Single edits to a minibinder against a tetratricopeptide repeat protein

The binder covered a mostly helical surface near the N-terminus of a tetratricopeptide repeat-containing protein from Actinopolymorpha cephalotaxi, where hydrophobic side chains lay among acidic and basic ones. All structures and outcomes described here were computed, and none was measured.

Target sequence: MLSRHEDAAACRLRAIGIQHDIGDRTGEAGSWNNLSRSYVGLGRLKDAFEALGRALSIQEDAEDTYGLGQTYASYGEAHLAAGNAAEAAENLRRSLELTRRRDDQVGAAWALTLLGDAVDLGGERAAARRHWQEALDIYTRAGDSRAKALRVRLASPITPLKVRQQAHSTLS

Starting binder sequence: LKNFLKPMSPAELREFGRELAEFLEEHPDKAAEYVKYMLRKLLDPALEANAEVVADAYERVVRRRR

The two are predicted to dock like this:
């Protein structure tokens, strides 16, 4: 009946309500961000962008640069799902700047992975491979299991976007 | 408040919810702080059932005390 993404969306809406009631603005923004990812999984892109806008507003008001880095990456992910290569890349460069400034290596690697996908969608395969390689280097040094999927992607002539969409992402 | 950061069976979720509600009732002045911490840790989609139990416990305990 309800998909797993629909159950996740309902859960996040409840969490948002509680976090709002208890005054946890940082937690609320994180839940809006997770809700957006559930909406992307449902193909409900307008709802995803609305949820991202709410997360962004809270994080800008709170000057939450960690959260902003995550939310810009989620904007990039949503734009990739919408086929908007230029907008995806713009948001992912913002995420990469913020995550690097904070020494958030795993966040930077996630942003680089998606940035590679965005520039590849825009026809810049050589640049895409450089971004994926940098993400792979970071994940490898961190011992992060996401390194494995990037090794496969870099060895493959197949467009990574189709593989990523099918694979339910090597998500977390 | 044991390890709530792993998936639980339905029976484990019921026990967790009962224990959490009792814990929050015993610490009403810190209930919002505990729930804030727990919900932040339960952002992983694999743990959504755990997050639902935390939400249920909070709503039962805090709203009834109002």
């Amino acid at each position: 009946m309800l998909s797993r993404h629909e159950d996740a969306a309902a859960c996040r809406l409840r969490a948002i309500g509680i976090q709002h009631d208890i005054g946890d603005r940082t937690g609320e923004a994180g839940s809006w961000n997770n809700l957006s990812r559930s909406y992307v999984g449902l193909g409900r892109l307008k709802d995803a962008f609305e949820a991202l806008g709410r997360a962004l507003s809270i994080q800008e008001d709170a000057e939450d640069t960690y959260g902003l880095g995550q939310t810009y990456a989620s904007y990039g992910e949503a734009h990739l799902a919408a086929g908007n290569a230029a907008e995806a890349a713009e948001n992912l460069r913002r995420s990469l700047e913020l995550t690097r400034r904070r020494d958030d290596q795993v966040g930077a690697a996630w942003a680089l992975t998606l940035l590679g996908d965005a520039v590849d969608l825009g026809g810049e395969r050589a640049a895409a491979r450089r971004h994926w390689q940098e993400a792979l280097d970071i994940y490898t040094r961190a011992g992060d299991s996401r390194a494995k999927a990037l090794r496969v992607r870099l060895a493959s002539p197949i467009t990574p976007l189709k593989v990523r969409q099918q694979a339910h992402s090597t998500l977390s | 408040l044991k390890n709530f950061l792993k998936p639980m069976s339905p029976a484990e979720l019921r026990e967790f919810g009962r224990e959490l509600a009792e814990f929050l009732e015993e610490h009403p002045d810190k209930a919002a702080e505990y729930v804030k911490y727990m919900l932040r840790k339960l952002l992983d989609p694999a743990l959504e059932a755990n997050a639902e139990v935390v939400a249920d416990a909070y709503e039962r305990v805090v709203r009834r005390r109002r």

The 66-residue binder met this surface with its second and third helices and the loop between them. Each variant carried one binder edit and was compared with the running best, initially the starting design.

V62K replaced a third-helix valine that had no consistent contact with the target. The edit was predicted to be harmless but no improvement, and was not kept. The lysine formed a salt bridge with target D21, and binder Y58 gained a hydrogen bond to that aspartate. Exposed polar contacts may gain little over contact with water.

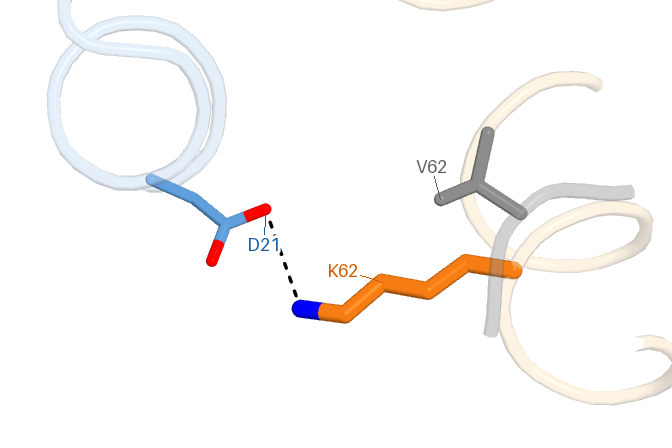
V62K beside target D21, with the old side chain gray, the new one orange and target residues blue. Each close-up shows one of several predicted models, with close polar atoms joined by dashes; a bond that most other predictions lack is treated as absent in the text.

E48D shortened a third-helix glutamate that rested against target A8 and C11. This variant was a far better predicted binder and became the running best. The aspartate left A8, stayed against C11 and formed a salt bridge with target R12. Being one methylene shorter probably placed the carboxylate where the arginine could reach it.

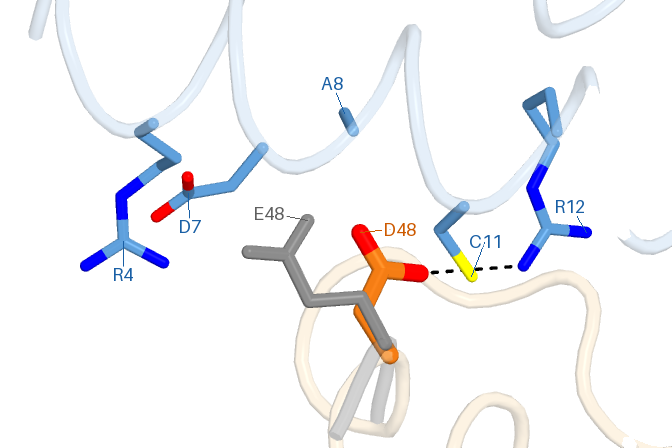
E48D with target R4, D7, A8, C11 and R12.

In the second helix, K36Y replaced a lysine lying against target I22 and D24. The edit was expected to reduce affinity sharply and was discarded. The binder could no longer be placed reliably on the target, perhaps because a rigid ring could not bend aside as lysine could.

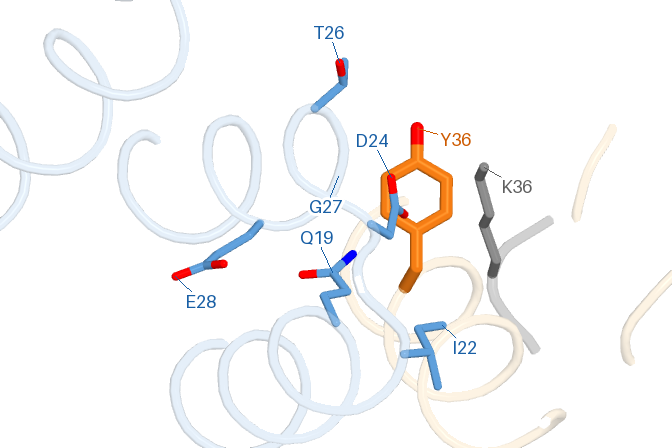
K36Y laid onto the earlier pose, with target Q19, I22, D24, T26, G27 and E28.

L39R put a charge in the second helix where leucine had touched target I18 and Q19. It was predicted to be very harmful and was dropped. No dependable bound arrangement emerged. Burying a guanidinium group beside an isoleucine was probably costly.

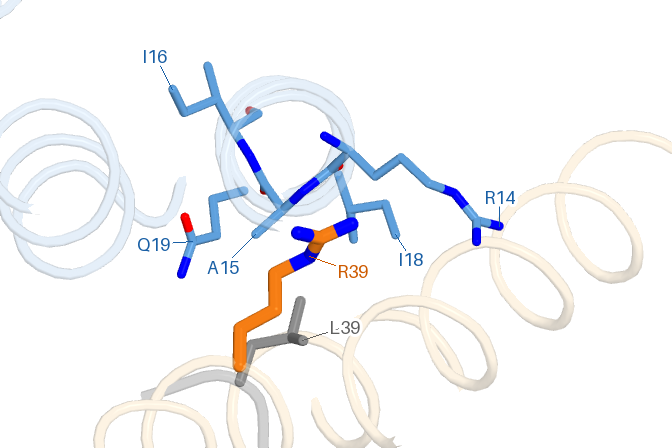
L39R laid onto the earlier pose, with target R14, A15, I16, I18 and Q19.

K36A trimmed the lysine next to target I22 and D24 to a methyl group. The edit was expected to enhance affinity and joined E48D in the running best. Alanine kept both contacts, and binder V35 now reached I22 as well, suggesting that a small side chain let the helix settle closer.

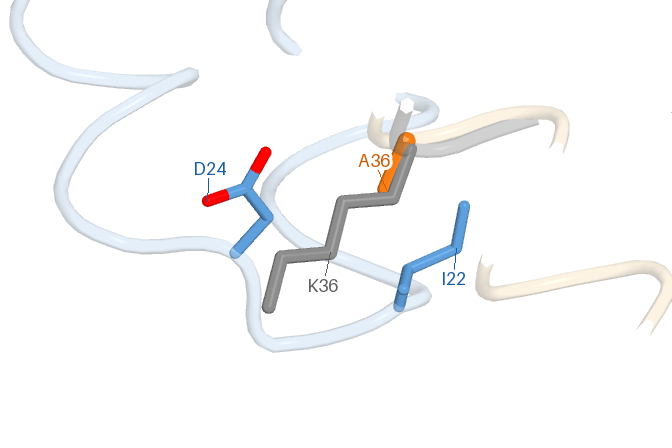
K36A with target I22 and D24.

E59F exchanged a third-helix glutamate, salt-bridged to target R14, for an aromatic residue. The result was a much poorer predicted binder and was set aside. Phenylalanine touched target I18, but the salt bridge was gone, and binder A32 and V35 both lost target I22. The ring apparently disturbed the neighboring helix as well as removing a charge pair.

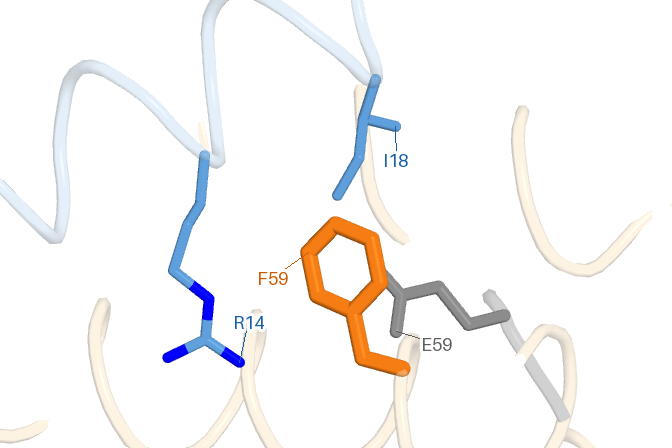
E59F with target R14 and I18.

D48E restored the original glutamate in place of the aspartate that touched target C11 and paired with R12. The reversal was predicted to be harmful, so aspartate stayed. Glutamate contacted A8 and C11 and hydrogen-bonded to the A8 backbone, while binder R40 gained contact with target G27. These additions seemingly did not compensate for losing the R12 salt bridge.

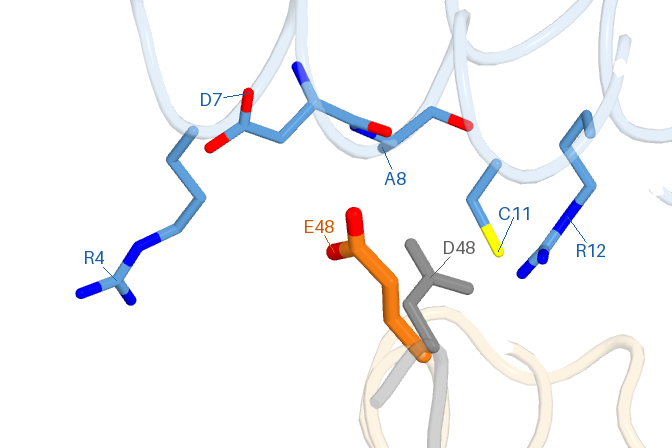
D48E with target R4, D7, A8, C11 and R12.

L43E altered a loop leucine that lay against target N34 and made a backbone hydrogen bond to it. The edit was predicted to be helpful and was carried forward alongside K36A/E48D. The glutamate only grazed target R12 and N34, so direct contacts did not explain the gain. Longer-range attraction to the arginine was one possibility.

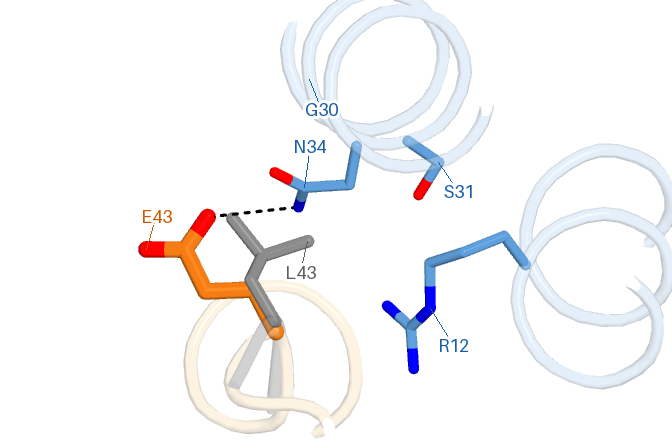
L43E with target R12, G30, S31 and N34.

A46K lengthened a loop residue that made no lasting contact with the target. This variant was a poorer predicted binder and was not retained. The lysine found no stable partner either, leaving the cause uncertain, although positive charge may have been unwelcome near the target's arginines.

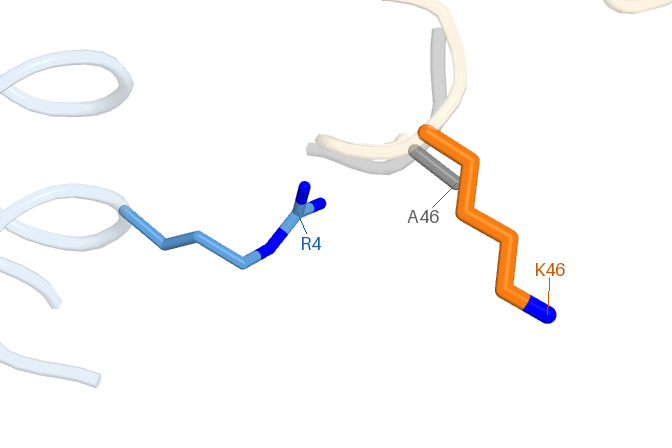
A46K with target R4.

A32P introduced proline at a second-helix position touching target I22. Predicted affinity was essentially unchanged, and the running best kept alanine. Proline preserved the I22 contact, presumably serving as another compact nonpolar residue.

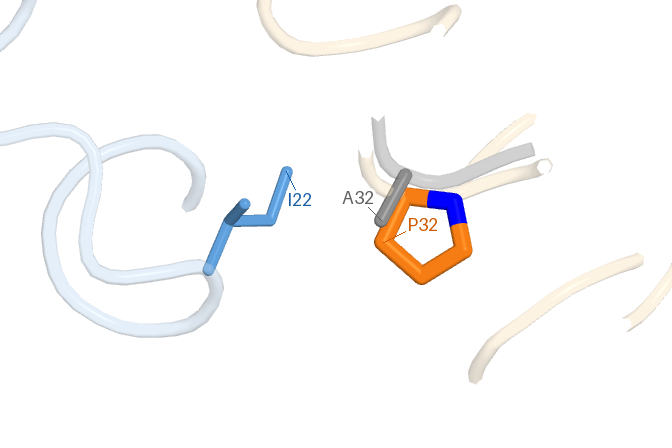
A32P with target I22.

A49G removed a third-helix methyl group that had no persistent target contact. The change was predicted to be harmless, though without benefit, and was not adopted. Glycine likewise stayed clear of the target, consistent with a position that contributed little to the interface.

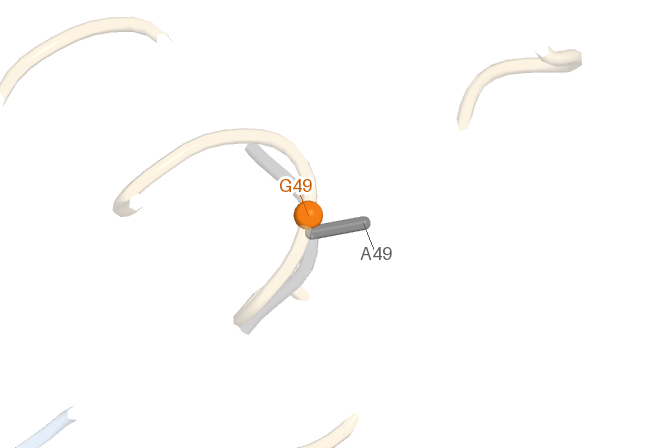
A49G, with no target residue close enough to be drawn.

A36L enlarged the alanine nestled against target I22 and D24. A large drop in affinity was predicted, and alanine remained. The variant had no trustworthy position on the target. Taken with the other residues tried here, this suggested a tight space that suited alanine, tolerated flexible lysine and excluded branched or aromatic bulk.

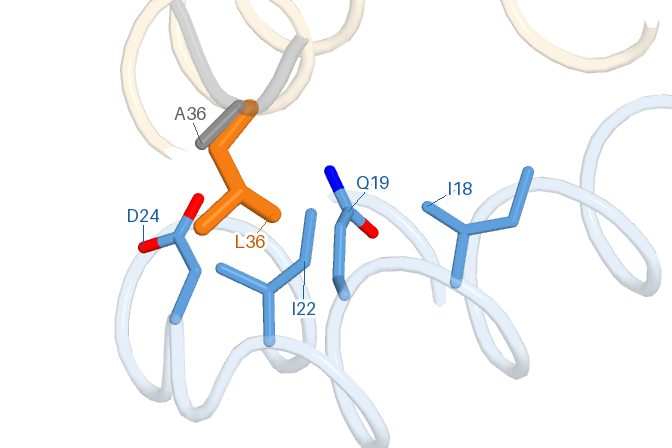
A36L laid onto the earlier pose, with target I18, Q19, I22 and D24.

R40Y replaced a second-helix arginine that formed a salt bridge with target D24 and leaned against T26. The variant was a far poorer predicted binder and was rejected. Its placement on the target became uncertain. Tyrosine could not supply the charge that complemented D24, and its ring may also have fitted badly.

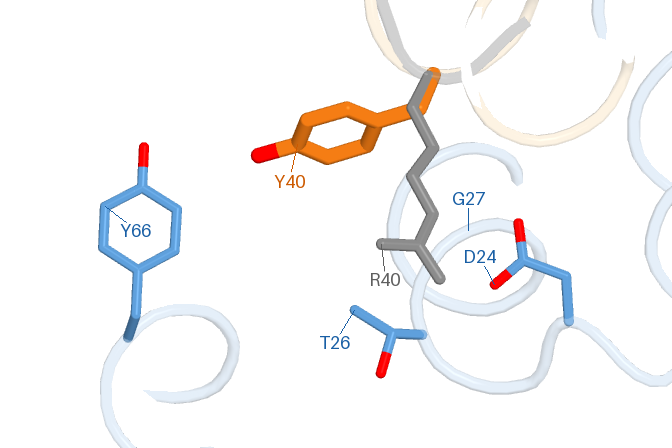
R40Y laid onto the earlier pose, with target D24, T26, G27 and Y66.

A55I added bulk to a third-helix alanine in contact with target R14. The edit was expected to reduce affinity greatly and was not kept. Isoleucine touched R14, A15 and I18, but binder V35 lost target I22 and binder E52 lost target C11. The larger side chain probably wedged the surfaces apart.

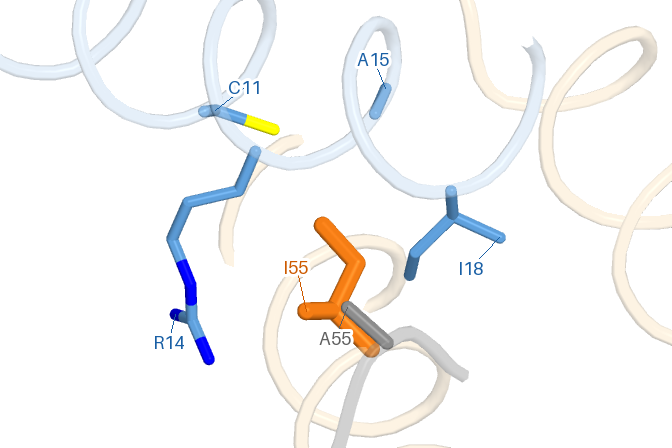
A55I with target C11, R14, A15 and I18.

L42A shortened a loop leucine that made a backbone hydrogen bond to target R12. It was predicted to be harmful, and leucine was retained. Alanine made only marginal contact with R12, and binder V35 lost target I22. Although the hydrogen bond involved the backbone, the leucine side chain may have held the loop in position to form it.

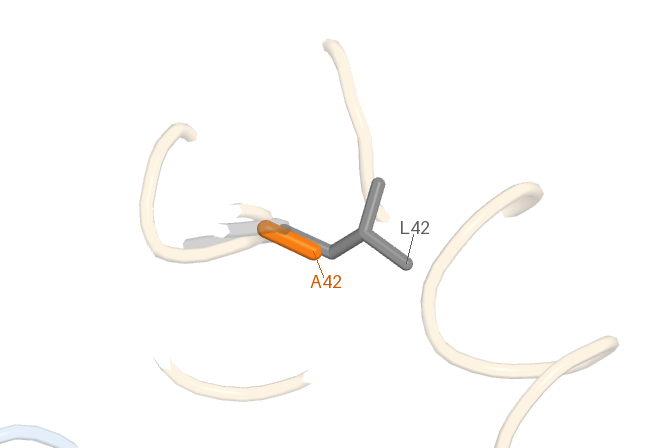
L42A, with no target residue close enough to be drawn.

D48E was tried again, now with L43E present, replacing the aspartate that contacted target C11 and bridged to R12. This time the expected reduction in affinity was large, and aspartate again stayed. Glutamate touched target D7, A8 and C11 and hydrogen-bonded to the A8 backbone, but missed R12. The lost salt bridge was again the likely cause, perhaps compounded by the approach to acidic D7.

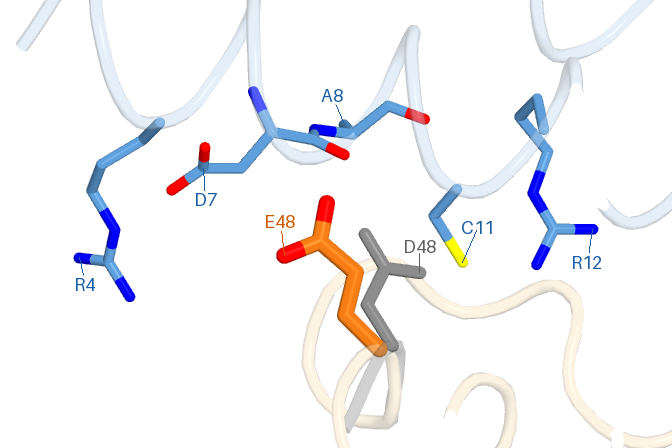
D48E in the L43E background, with target R4, D7, A8, C11 and R12.

The best design overall carried K36A/L43E/E48D and was a far better predicted binder than the starting design, with a confidently modelled interface.

Final binder sequence: LKNFLKPMSPAELREFGRELAEFLEEHPDKAAEYVAYMLRKLEDPALDANAEVVADAYERVVRRRR

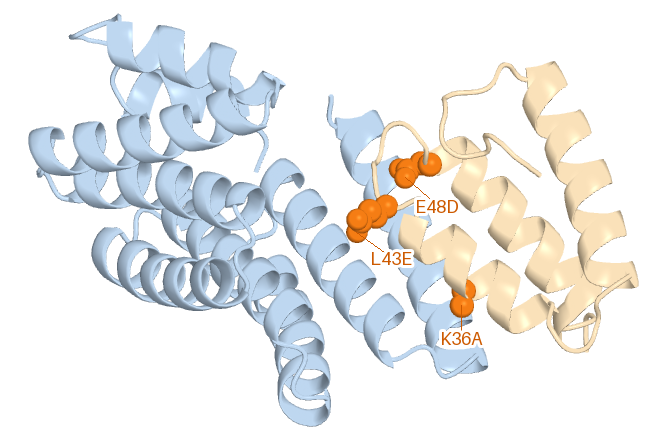
The final complex, with the target pale blue, the binder pale orange and the side chains that differ from the start as orange spheres.

The predictions favored a close-fitting nonpolar center bordered by matched charges. Binder A32, V35, A36, L39 and Y58 covered target I18 and I22, with alanine preferred at binder positions 36 and 55 and leucine at 39. Target R12 was best met by aspartate at binder position 48 and by the loop backbone at L42, with glutamate favored over leucine at 43. Target R14 paired with binder E52, D56 and E59, of which only E59 was tested, and target D24 paired with binder R40.

The predictions argued against bulky residues at binder positions 36 and 55, arginine at 39, aromatic replacements for the salt-bridging residues at 40 and 59, a shortened side chain at 42, lysine at 46 and glutamate at 48. New contacts were not enough to improve predicted binding when they came at the expense of the existing fit.